Target: Cyclic-phosphate processing Receiver domain-containing protein, from Campylobacterales.
Target sequence: MRCMEWKLYLDDIRTPKDPTFVISRTVKDAQNLILTCGVPMFISFDHDLGMDNTLKVHPSGYDFAKWLVEMDMDGIISIPKNFTFIVHSANPVGAENIRIYLHTYMEFKYNEVKAQ
Starting binder, a 70-residue minibinder: SEELFKDFRAKFREAIDKGASPKEARRLFLQFLDEFAKQRGDDLDDEDIKLLKEMIKQFAELFEEEKRRR

Co-folded model of the target and the binder:
């Protein structure tokens, strides 16, 4: 349980300059943190999270975004209204997929007025 | 890509006509976003993204209208 709002940085290798980020190196670790501690107020997503030692690609930041939405829709977690995010991935297609998916869902959930 | 958008509009209208709940409507649209992402693959087509964003806006408006009728 976390008593305070927190920020998540999802990246298999890189570490943010801002030391207040909690870092997760895999989607599984991020999922476990969220199920234990609640949804962070901010996530910085990478898309490509490397491979395991059997050359299987780890779940991506996009897979993680889809998981967040599914868990929220099922009532298992609650994404807060003030939730925001960025995508720091160098993969432009993957980054845009994450942005489109999450922004669309947040609009549906909270009926947010779109910025012009 | 026009075929994908056309097929989704037809499927979405059918679901709404059959009385899909707001949750079911959201799932259907999110499934479409996932299908679009998969078909795009490694290509980033700015025109398709613009069309997708316009469709998202149109469906967000339709979804709000349907929600109010209930």
């Amino acid at each position: 349980m976390r008593c305070m709002e927190w920020k998540l940085y999802l990246d298999d290798i890189r570490t943010p300059k801002d030391p207040t980020f909690v870092i997760s190196r895999t989607v599984k670790d991020a999922q476990n943190l969220i199920l234990t501690c609640g949804v962070p107020m901010f996530i910085s997503f990478d898309h490509d999270l490397g491979m395991d030692n059997t050359l299987k690609v780890h779940p991506s930041g996009y897979d993680f975004a889809k998981w967040l939405v599914e868990m929220d829709m099922d009532g298992i977690i609650s994404i807060p209204k003030n939730f925001t995010f960025i995508v720091h991935s160098a993969n432009p297609v993957g980054a845009e997929n994450i942005r489109i998916y999450l922004h669309t869902y947040m609009e549906f959930k909270y009926n947010e007025v779109k910025a012009q | 890509s026009e075929e994908l958008f056309k097929d989704f509009r037809a499927k979405f209208r059918e679901a709404i006509d059959k009385g899909a709940s707001p949750k079911e409507a959201r799932r259907l649209f999110l499934q479409f976003l996932d299908e679009f992402a998969k078909q795009r693959g490694d290509d980033l087509d700015d025109e398709d993204i613009k069309l997708l964003k316009e469709m998202i806006k149109q469906f967000a408006e339709l979804f709000e209208e349907e929600k109010r009728r209930r």
Every structure and binding result described here is computed by a model; none has been measured in a laboratory.

## L30M

Q: The first parent is the starting design. Its Leu30, on the binder's second helix, packs against the target's Tyr101 and Tyr105. What does the change L30M do?

A: The mutant is a better predicted binder, and L30M is carried forward into the new parent. Met30 keeps both tyrosine contacts and adds the target's Val69. Nearby, binder Asp34 now also packs on Lys66 and Phe63 on Phe108, while Lys23 loses its salt bridge with Asp74. A likely reason is that the long, flexible, nonpolar methionine reaches more of this greasy surface.

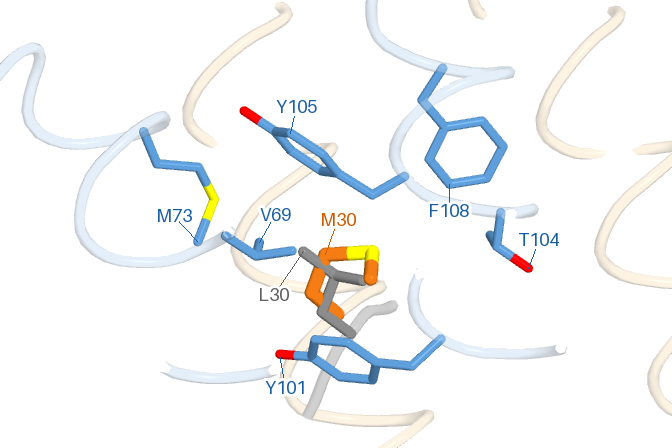
Close-up of L30M, with the old side chain in gray, the new one in orange and target residues, including Val69, Tyr101 and Tyr105, in blue. The close-ups each come from a single predicted structure, whose polar contacts are dashed; the description keeps to bonds found in a majority of the models.

## A60R

Q: Ala60 sits on the binder's third helix, only just reaching the target's Glu107 and Phe108. How does A60R fare, putting a long positive side chain beside an acidic residue?

A: This mutant is predicted to bind more weakly, so the parent stays as it is. Arg60 does form a salt bridge with the target's Glu107, so the contacts don't explain the loss. One inference is that the bulk and charge of arginine cost more here than the new pairing returns.

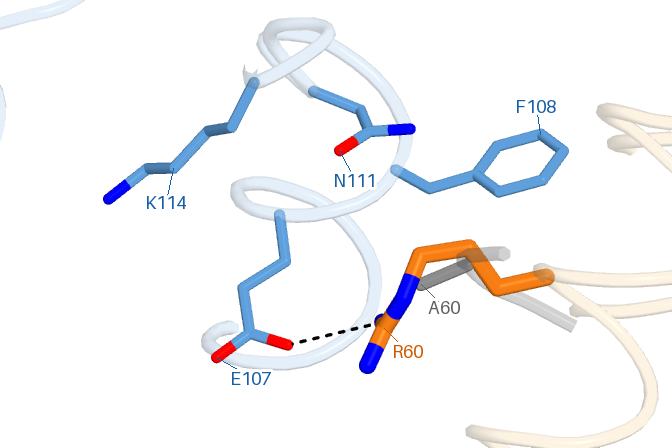
Close-up of A60R, with the target's Glu107, Phe108, Asn111 and Lys114 drawn.

## A37F

Q: Ala37, on the second helix, lightly touches the target's Tyr62 and Asn97. What happens when A37F replaces its small side chain with an aromatic ring?

A: The change is predicted to be neutral, and the parent is kept. Phe37 packs on Tyr62, Asn97, Ile100 and Tyr101, a clear gain in contact, and binder Ala60 picks up Val113. Phenylalanine evidently fits, but more contact does not translate into stronger predicted binding, and the model gives no obvious reason why.

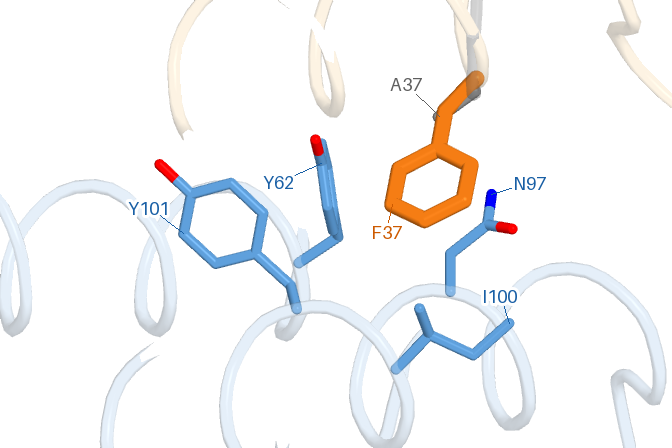
Close-up of A37F, with the target's Tyr62, Asn97, Ile100 and Tyr101 drawn.

## D34S + I56M

Q: Two changes arrive together. Asp34, on the second helix, hydrogen-bonds to the target's Tyr62 and forms a salt bridge with Lys66, while Ile56, on the third helix, packs on Thr104. What do D34S and I56M do as a pair?

A: The double mutant is a much poorer predicted binder, and the parent stands. The model finds no reliable placement for it, so there are no new contacts to interpret. Serine has no charge to offer Lys66, which may contribute, but the pair alone cannot show which change does the damage.

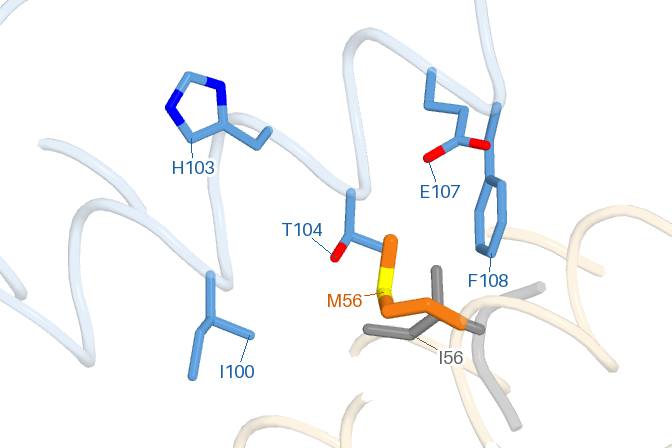
Close-up of I56M, laid onto the earlier design's pose, with the target's Ile100, His103, Thr104, Glu107 and Phe108 drawn.

## I56G

Q: The parent's Ile56 packs on the target's Thr104. What does I56G do, removing that side chain altogether?

A: It is expected to hurt binding badly, and the parent is unchanged. The binder no longer has a dependable predicted position on the target. The probable reason is lost nonpolar contact, perhaps made worse by glycine's tendency to loosen a helix.

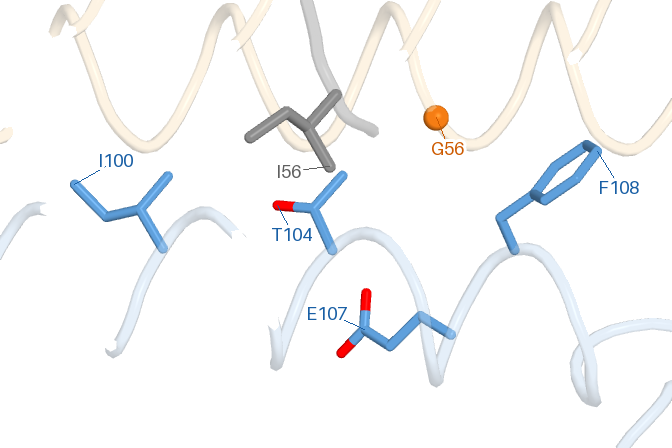
Close-up of I56G, with the target's Ile100, Thr104, Glu107 and Phe108 drawn.

## D34I

Q: Asp34 is changed by itself this time. In the parent it bonds to the target's Tyr62 and pairs with the positive charge of Lys66. Can D34I, a nonpolar replacement, serve as well?

A: The change is predicted to be strongly deleterious, and the parent remains. Again the model offers no trustworthy pose. Isoleucine can neither hydrogen-bond through its side chain nor balance the charge on Lys66, which is the likely reason. Asp34 therefore looks important in its own right.

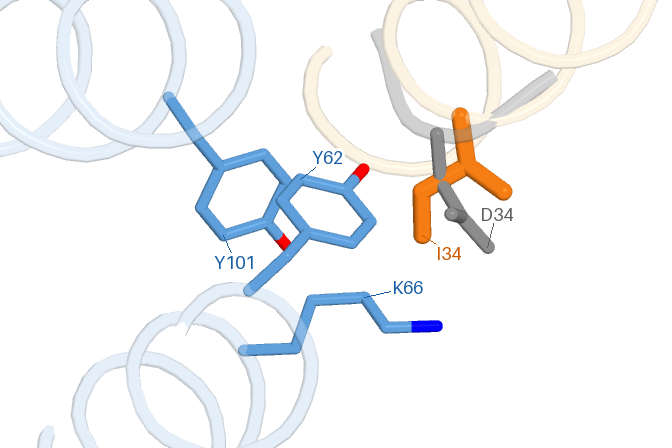
Close-up of D34I, laid onto the earlier design's pose, with the target's Tyr62, Lys66 and Tyr101 drawn.

## L33W + A37Y

Q: Both changes fall on the second helix. Leu33 packs on the target's Tyr101 and Thr104, and Ala37 grazes Tyr62 and Asn97. What is the effect of L33W and A37Y, which install two large aromatic side chains?

A: The double mutant is predicted to diminish binding severely, so neither change is kept. Its placement on the target is too uncertain to read contacts from. Crowding by the added bulk is a plausible cause. Since Phe37 alone is tolerated, size at position 37 is not enough to explain the result, but the two changes are never separated.

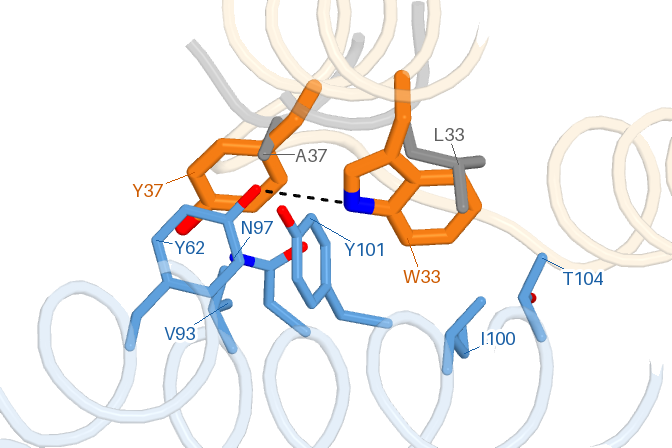
Close-up of L33W and A37Y, with the target's Tyr62, Val93, Asn97, Ile100, Tyr101 and Thr104 drawn.

## F59Y

Q: Phe59, on the third helix, packs on the target's Phe108. What does F59Y do, adding a single hydroxyl group to the ring?

A: The mutant is a poorer predicted binder, and the parent is retained. Tyr59 holds no lasting contact with the target. The polar hydroxyl probably suits the nonpolar surroundings of Phe108 less well than a plain ring does.

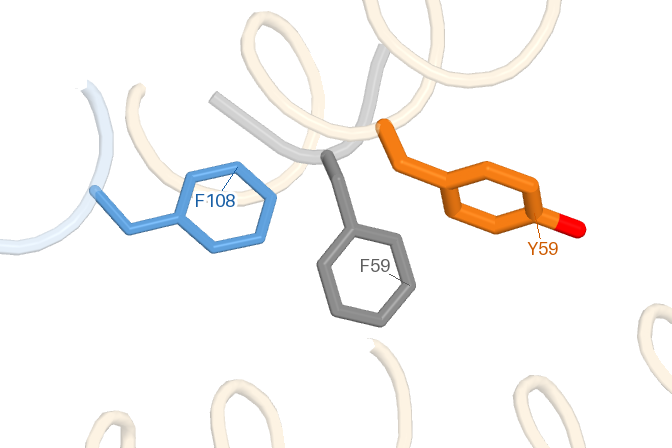
Close-up of F59Y, with the target's Phe108 drawn.

## A37F + K67R

Q: A37F returns, now alongside K67R. In the parent, Ala37 only brushes the target's Tyr62 and Asn97, while Lys67, on the third helix, forms a salt bridge with Glu112. How does the pair perform?

A: The pair is predicted to boost binding, and both changes join L30M in the new parent. Phe37 packs on Tyr62, Asn97, Ile100 and Tyr101, as before. Arg67 gives up the Glu112 salt bridge and lies lightly against Lys109 and Asn111, while binder Glu64 gains a hydrogen bond to Asn111. Because A37F alone is neutral, the benefit may depend on K67R or on the combination; K67R is not tried alone.

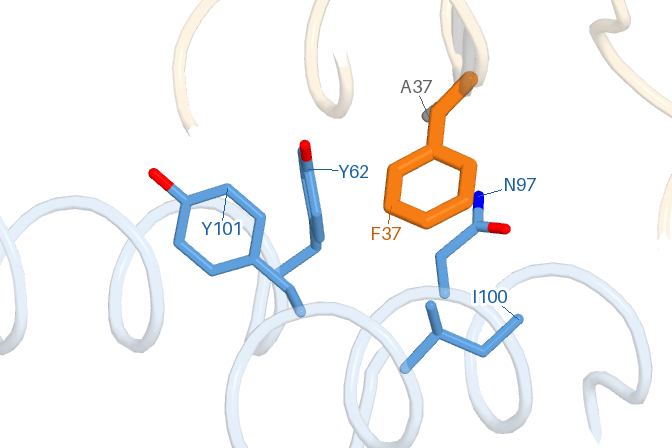
Close-up of A37F, with the target's Tyr62, Asn97, Ile100 and Tyr101 drawn.

## F29Q + D42F

Q: Phe29, on the second helix, packs on the target's Thr104 and Phe108. Asp42, in the loop between helices, barely meets Val93. What follows from F29Q and D42F together?

A: Binding is expected to be hurt by a wide margin, and the parent holds. No convincing pose emerges. Swapping a nonpolar ring for polar glutamine beside Phe108 is a reasonable suspect, but D42F could share the blame.

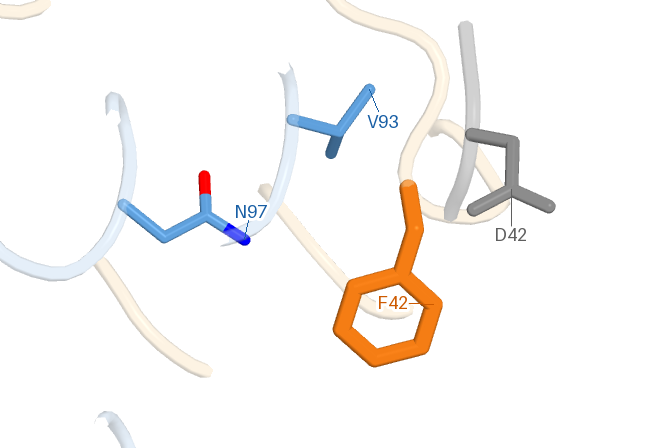
Close-up of D42F, laid onto the earlier design's pose, with the target's Val93 and Asn97 drawn.

## R26L + I56E

Q: Arg26, on the second helix, packs on the target's Phe108; Ile56 packs on Thr104 and Phe108. What do R26L and I56E do in combination?

A: The double mutant is predicted to bind more weakly, leaving the parent in place. Leu26 packs on Tyr105 and Phe108. Glu56 still packs on Phe108 but sits near the target's Glu107, and repulsion between the two negative charges is a likely cost. Contacts from binder Leu44, Ala60 and Glu64 are also lost, though Lys23 gains a hydrogen bond to the backbone of Met73. The separate effects remain unknown.

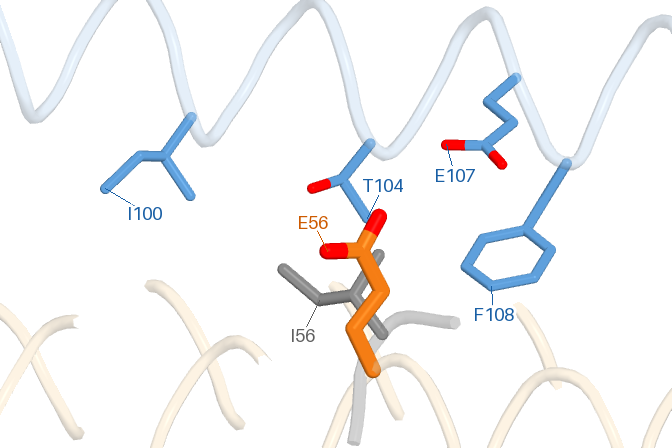
Close-up of I56E, with the target's Ile100, Thr104, Glu107 and Phe108 drawn.

## G41A

Q: Gly41 lies in the loop after the second helix and only skims the target's Val93. Does G41A, the addition of one methyl group, matter?

A: It is predicted to be highly deleterious, so Gly41 stays. Ala41 has no stable target contact, and contacts by binder Ala60, Phe63 and Glu64 are lost, although Arg26 gains a salt bridge with Glu112 and Leu33 packs on Ile100. With so little direct contact at stake, the loop may simply need glycine's flexibility.

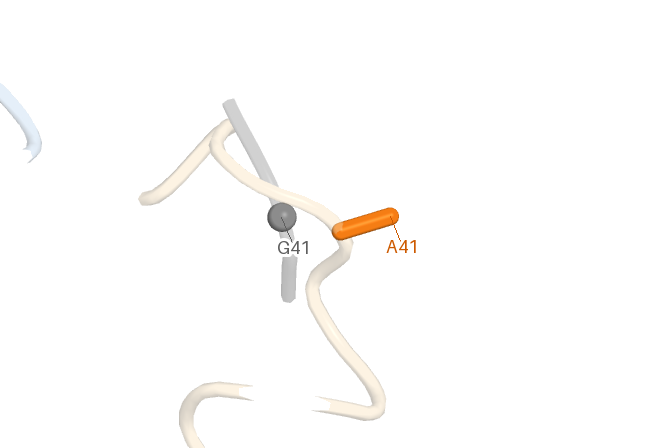
Close-up of G41A, with no target residue close enough to be drawn.

## A60R, in the newer parent

Q: In the current parent, Ala60 packs on the target's Glu107 and Phe108. Does A60R behave differently in this background?

A: No: the mutant is again a poorer predicted binder, and the parent persists. Arg60 forms a salt bridge with Glu107 and packs on Phe108 and Ala115, but binder Phe63 loses Phe108 and Glu64 loses its packing on Asn111. The disturbed neighbors may outweigh the added charge pairing.

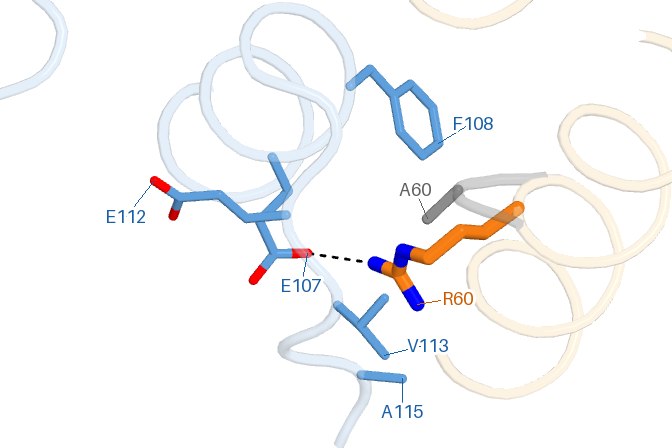
Close-up of A60R, with the target's Glu107, Phe108, Glu112, Val113 and Ala115 drawn.

## I49R

Q: Ile49, on the third helix, packs on the target's Ile100. What does I49R do, placing a positive charge at this nonpolar spot?

A: The mutant is a far poorer predicted binder, and Ile49 is kept. Arg49 packs on Glu96 instead of Ile100, and binder Leu44 and Ala60 lose contacts as well. The likely problem is the exchange of a nonpolar match for a charged side chain.

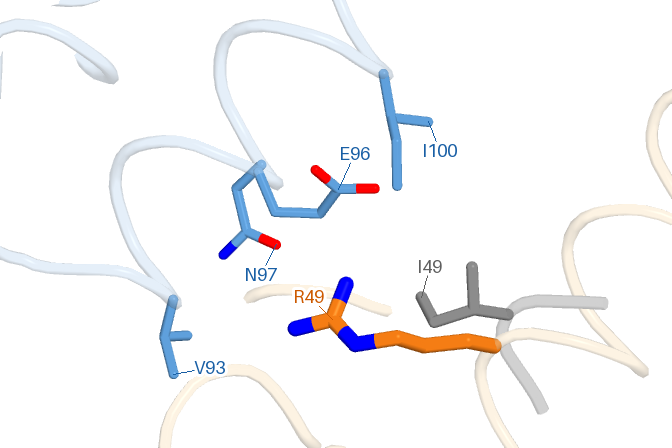
Close-up of I49R, with the target's Val93, Glu96, Asn97 and Ile100 drawn.

## D42G + E64Y

Q: Asp42 scarcely touches the target's Val93, whereas Glu64, on the third helix, hydrogen-bonds to Asn111 and forms a salt bridge with Lys114. What happens with D42G and E64Y together?

A: This pair is predicted to diminish binding greatly, and the parent is not replaced. Gly42 makes the same faint contact. Tyr64 packs on Glu112 and hydrogen-bonds to its backbone, but cannot replace the charge pairing with Lys114, a likely part of the cost. The pair does not reveal how much D42G contributes.

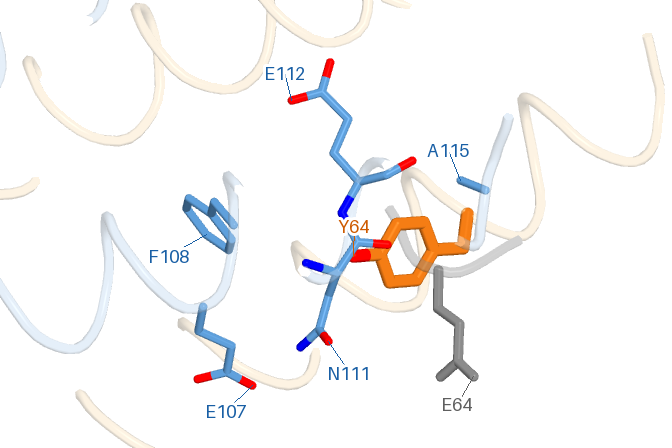
Close-up of E64Y, with the old binder laid onto the new pose and the target's Glu107, Phe108, Asn111, Glu112 and Ala115 drawn.

## A60R + E64Y

Q: Ala60 packs on Glu107 and Phe108 of the target, and Glu64 engages Asn111 and Lys114. Do A60R and E64Y work better as partners?

A: Together they are predicted to be deleterious, and the parent carries on. Arg60 pairs with Glu107 and Tyr64 packs on Ala115, but the Glu64 bonds to Asn111 and Lys114 are gone. Losing that polar network probably matters, though the share due to each change is unclear.

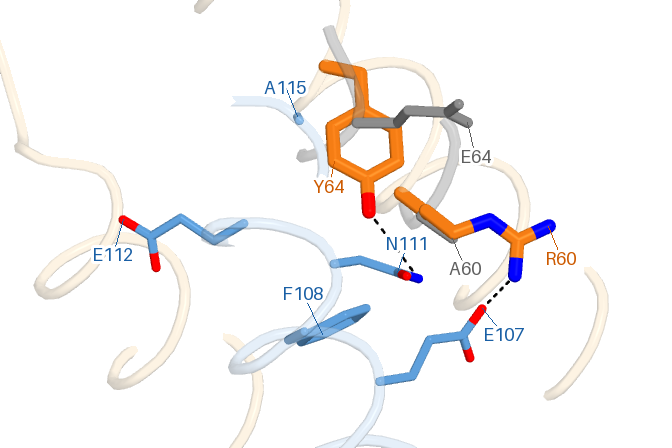
Close-up of E64Y and A60R, with the old binder laid onto the new pose and the target's Glu107, Phe108, Asn111, Glu112 and Ala115 drawn.

## E64Y

Q: What does E64Y do alone, given that the parent's Glu64 holds the target's Asn111 and Lys114?

A: The mutant is predicted to bind more weakly, and the parent keeps its glutamate. Tyr64 merely grazes Asn111. The loss of the negative charge facing Lys114 is the likely reason, and here no second change clouds the result.

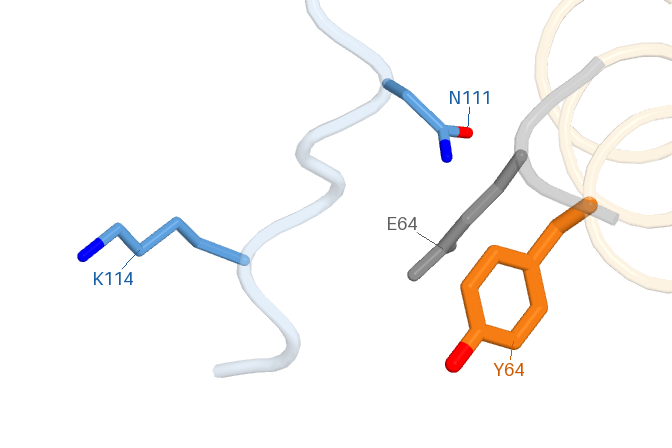
Close-up of E64Y, with the target's Asn111 and Lys114 drawn.

## The final design

Q: Which design stands at the end?

A: The best is the starting binder with L30M + A37F + K67R, a far better predicted binder than the start.
Final sequence: SEELFKDFRAKFREAIDKGASPKEARRLFMQFLDEFFKQRGDDLDDEDIKLLKEMIKQFAELFEEERRRR

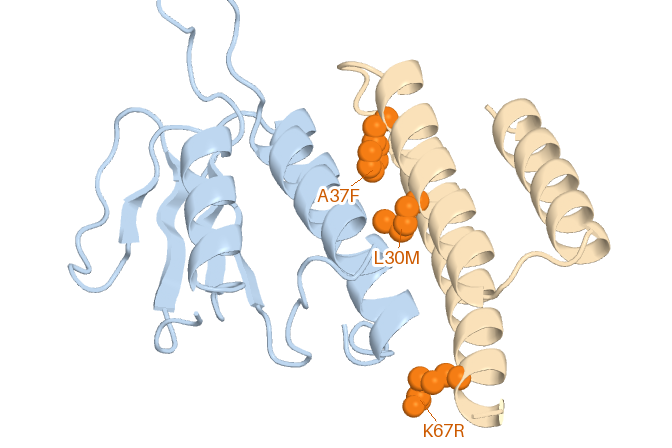
The whole final complex, with the target in pale blue, the binder in pale orange and the side chains that differ from the start as orange spheres.

## What this target wants

Q: Which binder positions carry the interface, and what should they hold?

A: The predictions favor a nonpolar face across the second and third helices. Met30 meets Tyr101 and Tyr105, Ile49 meets Ile100, Ile56 meets Thr104 and Phe108, and Phe59 meets Phe108. Phe37 fits well, but its benefit appears only with K67R. Charged partners frame this face: Asp34 for Tyr62 and Lys66, and Glu64 for Asn111 and Lys114. Ala60 is best left small, and Gly41 left as glycine.

Q: What is best avoided?

A: The predictions disfavor losing the side chain at 56, putting arginine at 49 or 60, and replacing Asp34 with isoleucine or Glu64 with tyrosine. Even a hydroxyl at 59 is unfavorable. Doubt remains over L33W, A37Y, F29Q, R26L, D34S, I56M, I56E and both changes at 42, which appear only in losing pairs. A new contact, even a salt bridge, is no guarantee of stronger predicted binding.